Fitting an antibody to the strands of PCu(A)C

A surface of beta strands that mixes arginines with small hydrophobic and hydroxyl-bearing side chains poses an awkward problem: a binder must cover the greasy patches without stranding the polar groups. Our target is the copper chaperone PCu(A)C from Methylobacterium, possibly a single domain of it, and the binder is an antibody Fv. Every structure and binding effect here is computed, not measured.

Target: MRTVTLALLATTLTFAAAPAALATELQATRPISIDLASFRGSAYYTETKDGYRVVATLATVNSGAEQPQVIRMVTTLNADQTVHLSVPGALGTDGRETTIAFSRRGNRVDVAAAE

Starting Fv: VH: QVQLVQSGAEVKKPGSSVKVSCKASGGTFTDYFFSWVRQAPGQGLEWMGGIDPYDGVTNYAQKFQGRVTITADESTSTAYMELSSLRSEDTAVYYCARERLVGPPPELGFGVWGQGTLVTVSS VL: AIRMTQSPSSVSASVGDRVTITCRASQGIIIFLAWYQQKPGRAPKLLISTTSNLQSGVPSRFSGGGSGRGFTLTISSLQLEDFATYYCQQYLILSSTFGQGTKVEIK

The two are predicted to dock like this:
């Protein structure tokens, strides 16, 4: 019926390959090291009655700053939820703010950075 | 106003267990991670493990895995450390300490310590 | 587990001396390094968190530096009350290791 719907295949087919090389999987109850883009630190998650609770301590390495900024984040992820965090002054190679994202898919939590 | 108050000194025989309490005041109990650190006479500080009281998640130093159990009771704002199969080498002062996880900019490191609890293991 | 190695194990110094204590981590810990002072019979006292962040009430003669695997504590002008044992601590989220300690003694 809809040639517009079939034509969307090019639009919905813009599969933006996330920079999967800049991702790592968190572990339940055991902290792992994070070394992604300008973010350095550690994080873990736990399963709670309210969802997957992520606890992360991150330092940002800014190209122009003398000292890293430190962030402690505690957030709870529902199924298939992603939480994005950007830090003012944490710049990527192109001068844009770097972001870090914590994503839950099923029983798996990944952390990824994009510039 | 912020305090961690520990239970009193104990004398134990080898093979027994000891349970030390750490009652917290000041702040919301579940906003903090509570750790246990021991110090044998004339020796350095040794981290044993800790607990996040919000969900009861524990993390133990490998040396103590299987012998230490850390718990927390939100209703009494009290953390506990139990060490089993005691040996003379477990004679030490046992400290609790806390670090903020949740809330305003984090105060990293162990900013608040209990007074310590001497546990003596002898026959 | 991340090992923390302090040097020296002890130092004899006079009032007014500059004292530097070094702490090395077996793997990178970024800036998650704290320094503690402990006097006999007392609980440790946090002096510096996050490598260089001086805690409230700690005299400005104390300073910290470093990153990654190598860190220093400096006392710029040693005072009588500074004779104590000093410990470094790594604390990458909810797991910790202390250095073996450095005893600062009066000469």
């Amino acid at each position: 019926m809809r040639t517009v719907t079939l034509a969307l295949l090019a639009t919905t087919l813009t599969f933006a390959a996330a920079p999967a090389a800049l991702a790592t999987e968190l572990q339940a109850t055991r902290p792992i090291s994070i070394d992604l883009a300008s973010f350095r630190g550690s994080a873990y998650y736990t399963e709670t009655k309210d969802g997957y609770r992520v606890v992360a301590t991150l330092a940002t390495v800014n190209s122009g700053a003398e000292q890293p900024q430190v962030i402690r984040m505690v957030t709870t992820l529902n199924a298939d939820q992603t939480v994005h965090l950007s830090v003012p002054g944490a710049l990527g190679t192109d001068g844009r703010e770097t972001t870090i994202a914590f994503s839950r898919r099923g029983n798996r939590v990944d952390v990824a950075a994009a510039e | 106003q912020v305090q961690l108050v520990q239970s009193g000194a104990e004398v134990k025989k080898p093979g027994s267990s000891v349970k030390v309490s750490c009652k917290a005041s000041g702040g919301t109990f579940t906003d903090y991670f509570f750790s246990w650190v021991r110090q044998a006479p004339g020796q350095g500080l040794e981290w044993m493990g800790g607990i996040d009281p919000y969900d009861g998640v524990t993390n133990y130093a490998q040396k103590f895995q299987g012998r230490v159990t850390i718990t927390a009771d939100e209703s009494t704002s009290t953390a506990y450390m139990e060490l089993s199969s005691l040996r003379s080498e477990d004679t030490a002062v046992y400290y609790c300490a806390r670090e903020r996880l949740v809330g305003p900019p984090p105060e990293l490191g162990f900013g608040v310590w209990g007074q310590g609890t001497l546990v003596t293991v002898s026959s | 587990a991340i090992r923390m190695t302090q040097s020296p194990s002890s130092v004899s110094a006079s009032v007014g001396d500059r004292v530097t204590i070094t702490c090395r981590a077996s793997q990178g810990i970024i800036i998650f390094l704290a320094w503690y002072q402990q006097k006999p019979g007392r609980a440790p006292k946090l002096l510096i968190s996050t490598t260089s962040n001086l805690q409230s009430g700690v005299p400005s003669r104390f300073s910290g530096g470093g990153s990654g695997r190598g860190f220093t504590l400096t006392i710029s002008s040693l005072q009588l009350e500074d004779f104590a044992t000093y410990y470094c601590q790594q604390y990458l989220i909810l797991s910790s290791t202390f250095g073996q300690g450095t005893k600062v003694e009066i000469k």

Numbering runs sequentially along each chain, not by an antibody convention. Each mutant is built on and compared with the baseline, the best design so far.

Mutant 1. Q: Heavy D55 forms a salt bridge with target R53 and a hydrogen bond to T46, while light I31 rests on target A59, P68 and V70. What does heavy D55Y/light I31F do? A: It is predicted to bind far worse. No reliable pose emerges, so the new contacts are unknown and neither mutation can be singled out.

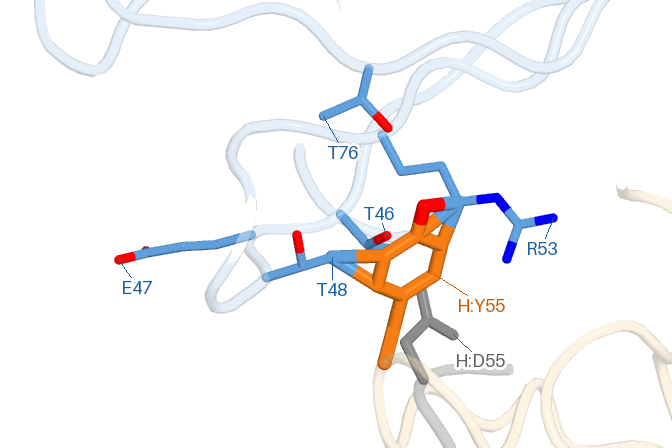
Heavy D55Y near target T46 and R53, with the old side chain gray, the new one orange and target residues blue. Throughout, dashed lines are the polar contacts of just the one model drawn; the discussion ignores those that don't recur across predictions.

Mutant 2. Q: Heavy L101 lies against target R72, light Y91 has no steady partner, and light I93 covers target P31 and S42. How does heavy L101V/light Y91L/light I93L fare? A: It comes out ahead in the prediction and becomes the baseline. Heavy V101 and light L93 only graze the target, but the pose shifts, and the backbones of light L91 and heavy G103 now hydrogen-bond to target R72. That reseating may explain the gain.

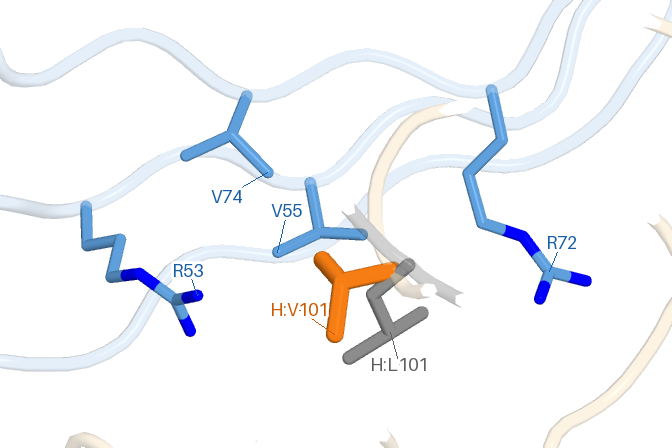
Heavy L101V near target R53, V55, R72 and V74.

Mutant 3. Q: Light I30 leans on target R40. What happens with the shorter light I30V? A: Predicted binding improves, and this is the new baseline. Valine keeps the contact, while heavy R100 regains a backbone hydrogen bond to target R72 and heavy G103 loses its own. Trimming one carbon perhaps lets the loops settle differently.

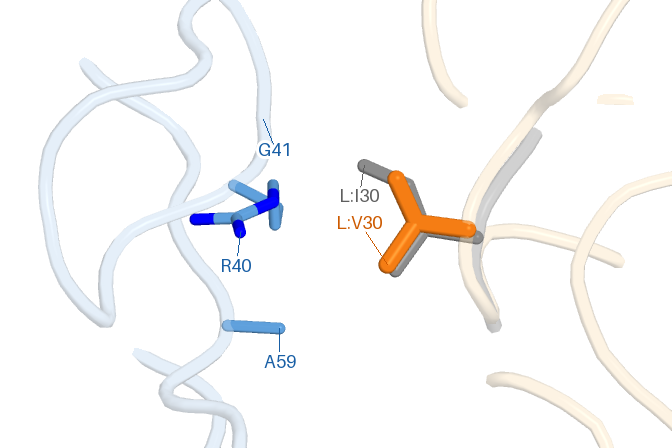
Light I30V near target R40, G41 and A59.

Mutant 4. Q: Light F32 spreads over target G41, T57, L58 and A59, and light L94 over target P31 and Y44. What about light F32L/L94H? A: The pair comes out behind in the prediction. The pose moves, leaving the leucine on target T57 and V70 and the histidine on Y44 alone. Losing a broad ring or adding polarity could each be responsible.

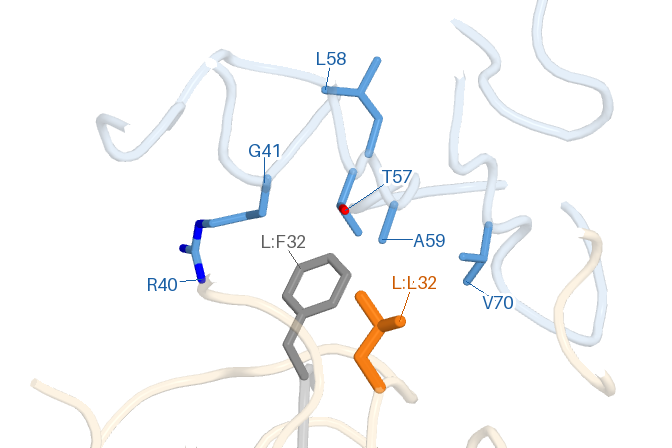
Light F32L near target G41, T57, L58, A59 and V70.

Mutant 5. Q: Heavy E99 makes a salt bridge with target R72. How does heavy E99W compare? A: It is predicted to bind worse. Tryptophan can stack on arginine, but here it hardly reaches R72, so the charge pair probably goes uncompensated.

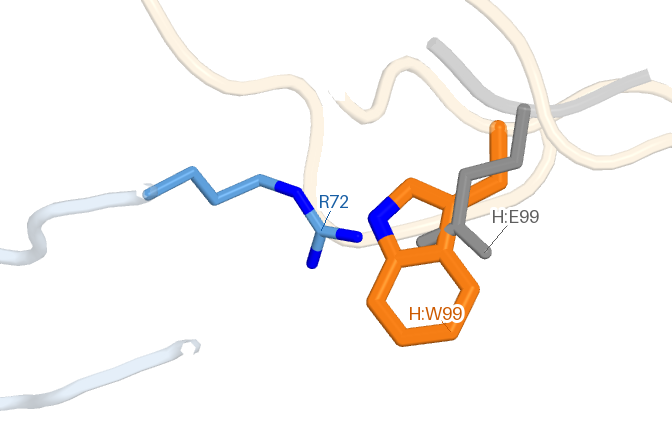
Heavy E99W beside target R72.

Mutant 6. Q: Heavy R100 hydrogen-bonds to target R72 through its backbone. What is the effect of heavy R100S? A: The prediction is about level, and the baseline stays. Serine makes the same bond, suggesting that the side chain matters little.

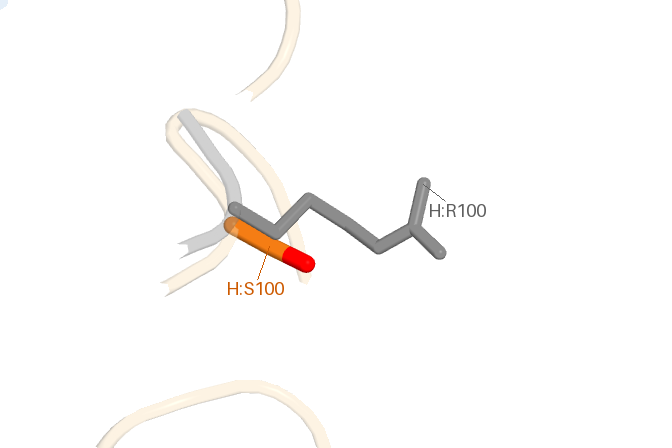
Heavy R100S, with no target residue near enough to draw.

Mutant 7. Q: Heavy V57 sits on target T29 and T46. Where does heavy V57Q land? A: Behind the baseline in the prediction. Glutamine touches the same threonines, so the contacts don't explain the loss, though a flexible amide may suit their methyl groups less well.

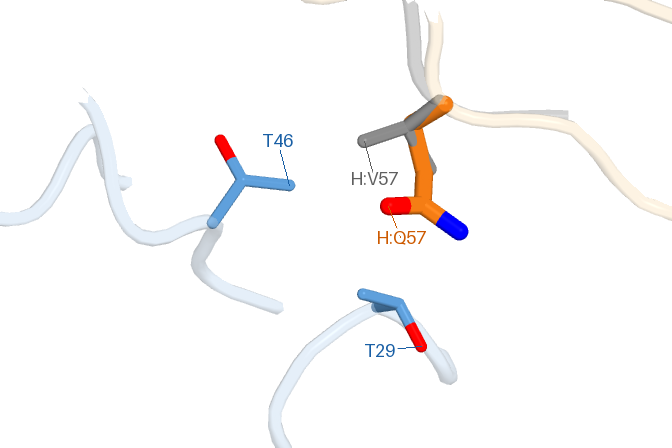
Heavy V57Q against target T29 and T46.

Mutant 8. Q: Heavy R100 bonds to target R72, heavy P105 has no steady contact, and light L92 covers target G41 and S42, with a backbone hydrogen bond to the latter. What comes of heavy R100H/heavy P105V/light L92Q? A: Predicted binding is essentially unchanged, so the baseline stands. Histidine keeps the backbone bond, valine finds no partner, and glutamine merely brushes target S42 and R72. A new hydrogen bond from heavy D52 to target Y44 may offset the losses.

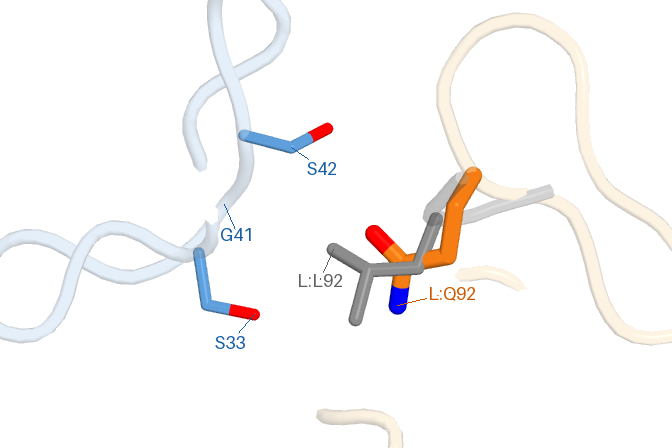
Light L92Q near target S33, G41 and S42.

Mutant 9. Q: Heavy Y54 lies against target R53, and heavy P105 still lacks a steady partner. How does heavy Y54T/P105V do? A: It falls far behind in the prediction. Threonine hydrogen-bonds to R53 and valine skims target V70, but nearby packing on target T29 and T46 is partly lost. Since heavy P105V was tolerated in mutant 8, suspicion leans toward Y54T.

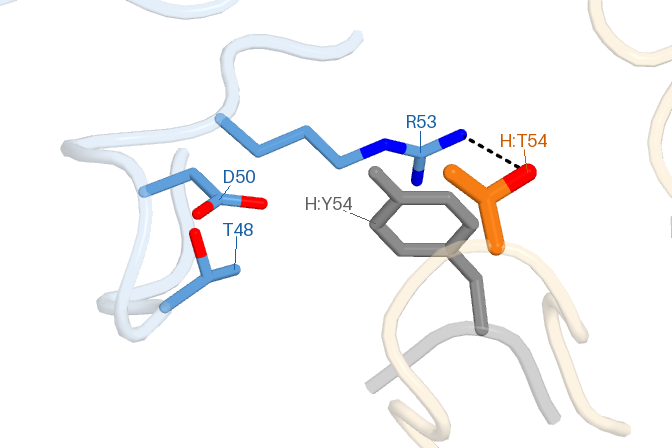
Heavy Y54T near target T48, D50 and R53.

Mutant 10. Q: What if heavy Y54E alone puts an acid where the ring meets target R53? A: This mutant is predicted to bind much worse. Glutamate touches R53 without forming a salt bridge, and heavy L108 loses target T57. On this baseline, the charge apparently cannot stand in for the ring.

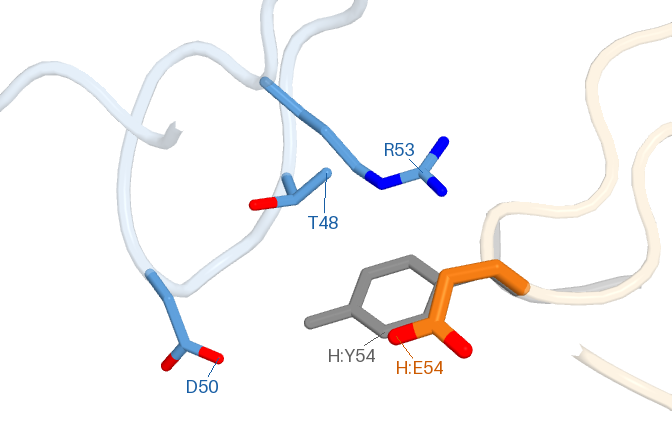
Heavy Y54E near target T48, D50 and R53.

Mutant 11. Q: Heavy P105 has no lasting contact, whereas light L92 engages target G41 and S42. What does heavy P105G/light L92G bring? A: It is predicted to bind better and takes over as the baseline. Heavy G105 makes a backbone-to-backbone hydrogen bond with target V70, and the backbone of light G92 bonds to target R72. Glycine's flexibility and lack of bulk probably let the loops approach the strand, though the two mutations cannot be separated.

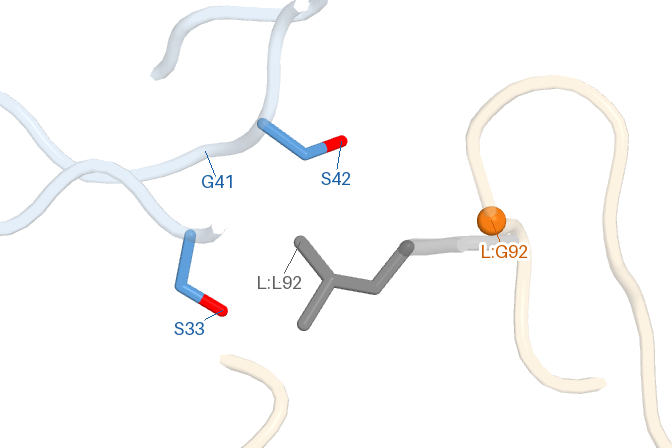
Light L92G near target S33, G41 and S42.

Mutant 12. Q: Heavy Y54 still rests on target R53. What does heavy Y54E do on the new baseline? A: It roughly ties in the prediction and is not kept. Glutamate again touches R53, so its contacts don't explain the contrast with mutant 10. The new backbone bonds may make the ring less necessary.

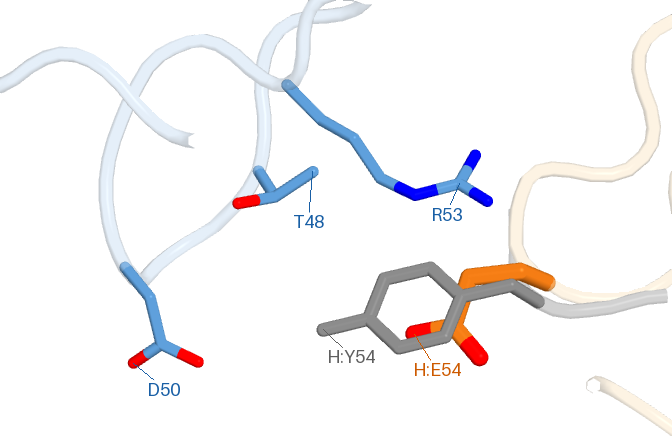
Heavy Y54E on the updated baseline, near target T48, D50 and R53.

Mutant 13. Q: With heavy Y54 on target R53 and heavy G105 bonded to target V70, how does heavy Y54Q/G105M fare? A: Predicted binding worsens. Glutamine stays on R53, but methionine has no steady contact, and both the V70 bond and heavy G103's bond to target R72 vanish. Given mutant 12, losing the glycine is the likelier cause.

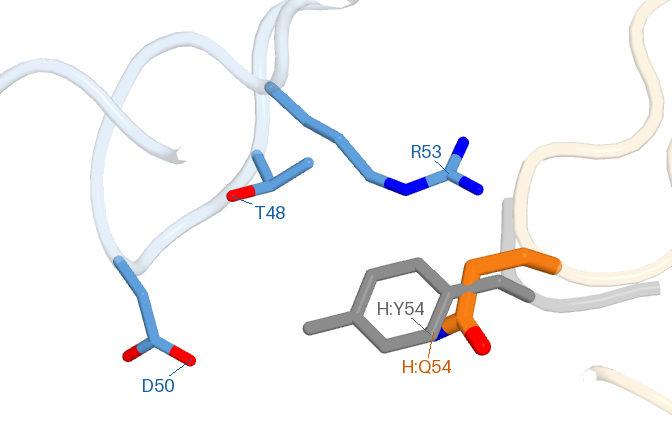
Heavy Y54Q near target T48, D50 and R53.

Mutant 14. Q: Heavy D55 pairs with target R53 and T46, and heavy R100 with target R72. What follows from heavy D55Y/R100K? A: The prediction hardly moves, and the baseline remains. Lysine preserves the backbone bond. Tyrosine gives up the salt bridge but lies on target T46 and T48 and hydrogen-bonds to the K49 backbone, plausibly an even trade. Mutant 1's loss may therefore reflect light I31F or the earlier background.

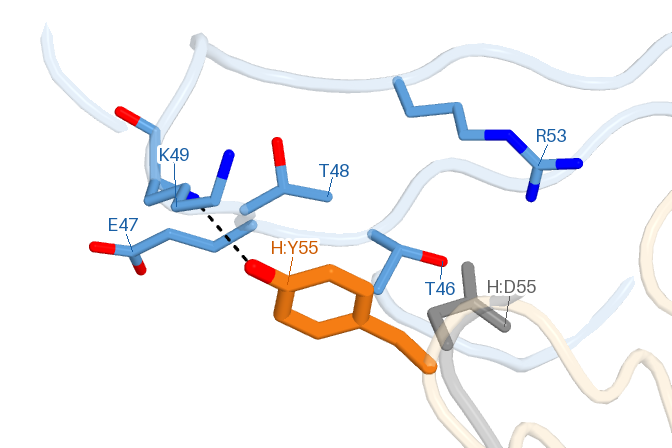
Heavy D55Y near target T46, T48, K49 and R53.

Mutant 15. Q: Heavy D52 bonds to target Y44 and R53, while heavy G103 and G105 pair with the backbone of target R72 and V70. What about heavy D52S/G103D/G105L? A: It comes out far behind in the prediction. Serine and aspartate make only glancing contact, and leucine nothing steady. The salt bridge and backbone pairing disappear together, so the damage may be shared.

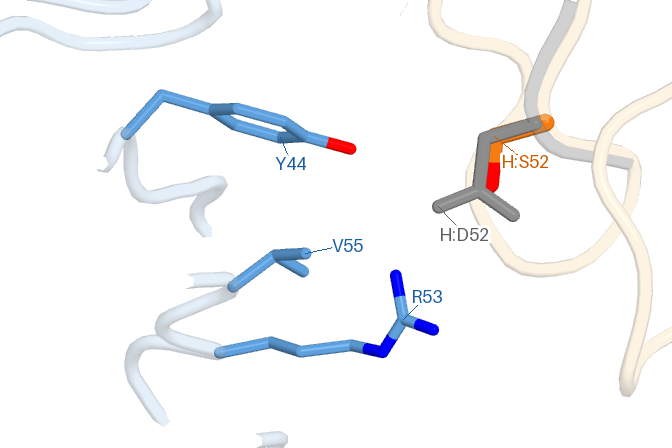
Heavy D52S near target Y44, R53 and V55.

Mutant 16. Q: Heavy Y54 flanks target R53, and heavy L108 flanks target R72. What is the result of heavy Y54S/L108A? A: It is predicted to bind far worse. Serine hydrogen-bonds to R53, but alanine scarcely reaches R72, which also loses heavy F33 and light L93. Thinning the packing around both arginines is a likely reason.

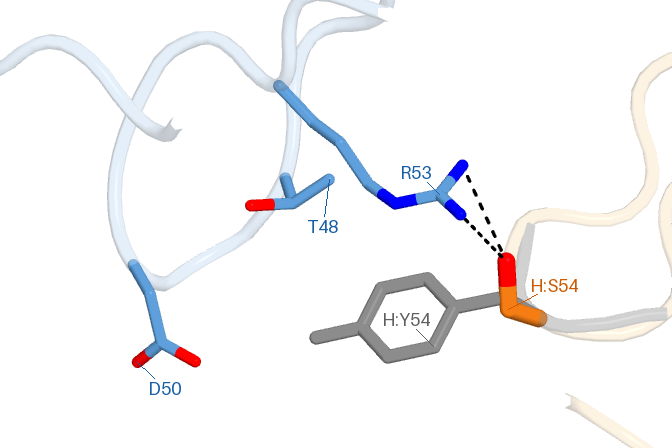
Heavy Y54S near target T48, D50 and R53.

The best design is mutant 11, predicted to bind far better than the start. It carries heavy L101V/P105G and light I30V/Y91L/L92G/I93L.

Final Fv: VH: QVQLVQSGAEVKKPGSSVKVSCKASGGTFTDYFFSWVRQAPGQGLEWMGGIDPYDGVTNYAQKFQGRVTITADESTSTAYMELSSLRSEDTAVYYCARERVVGPGPELGFGVWGQGTLVTVSS VL: AIRMTQSPSSVSASVGDRVTITCRASQGIVIFLAWYQQKPGRAPKLLISTTSNLQSGVPSRFSGGGSGRGFTLTISSLQLEDFATYYCQQLGLLSSTFGQGTKVEIK

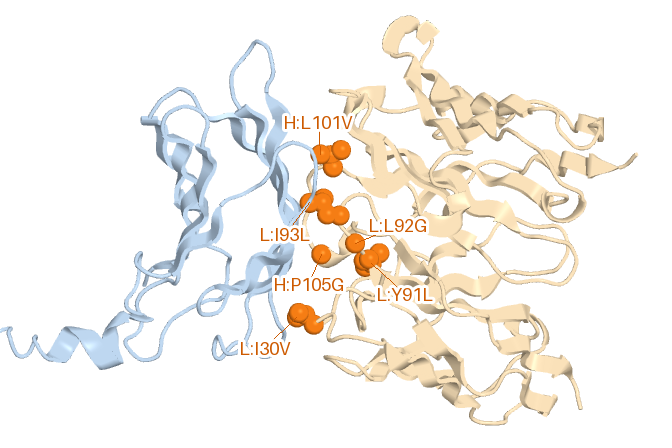
The final complex, with the target pale blue, the binder pale orange and side chains changed from the start as orange spheres.

What does this target want? The predictions favor surrounding target R72 with an acid at heavy 99, packing from heavy F33, heavy L108 and light L93, and backbone hydrogen bonds. They favor glycine at heavy 103, heavy 105 and light 92, where the main chain does the work along target V70 and R72. At target R53, the favored arrangement keeps heavy D52 and Y54, although glutamate can replace that tyrosine on the final baseline. Heavy 55 accepts aspartate or tyrosine there, and heavy 100 tolerates varied side chains.

Around the edges, the predictions favor valine at light 30 and heavy 57, with light F32 and L94 retained. They argue against tryptophan at heavy 99, glutamine at heavy 57, and combinations that put bulk on the heavy-chain glycines or shrink heavy 54 to serine or threonine.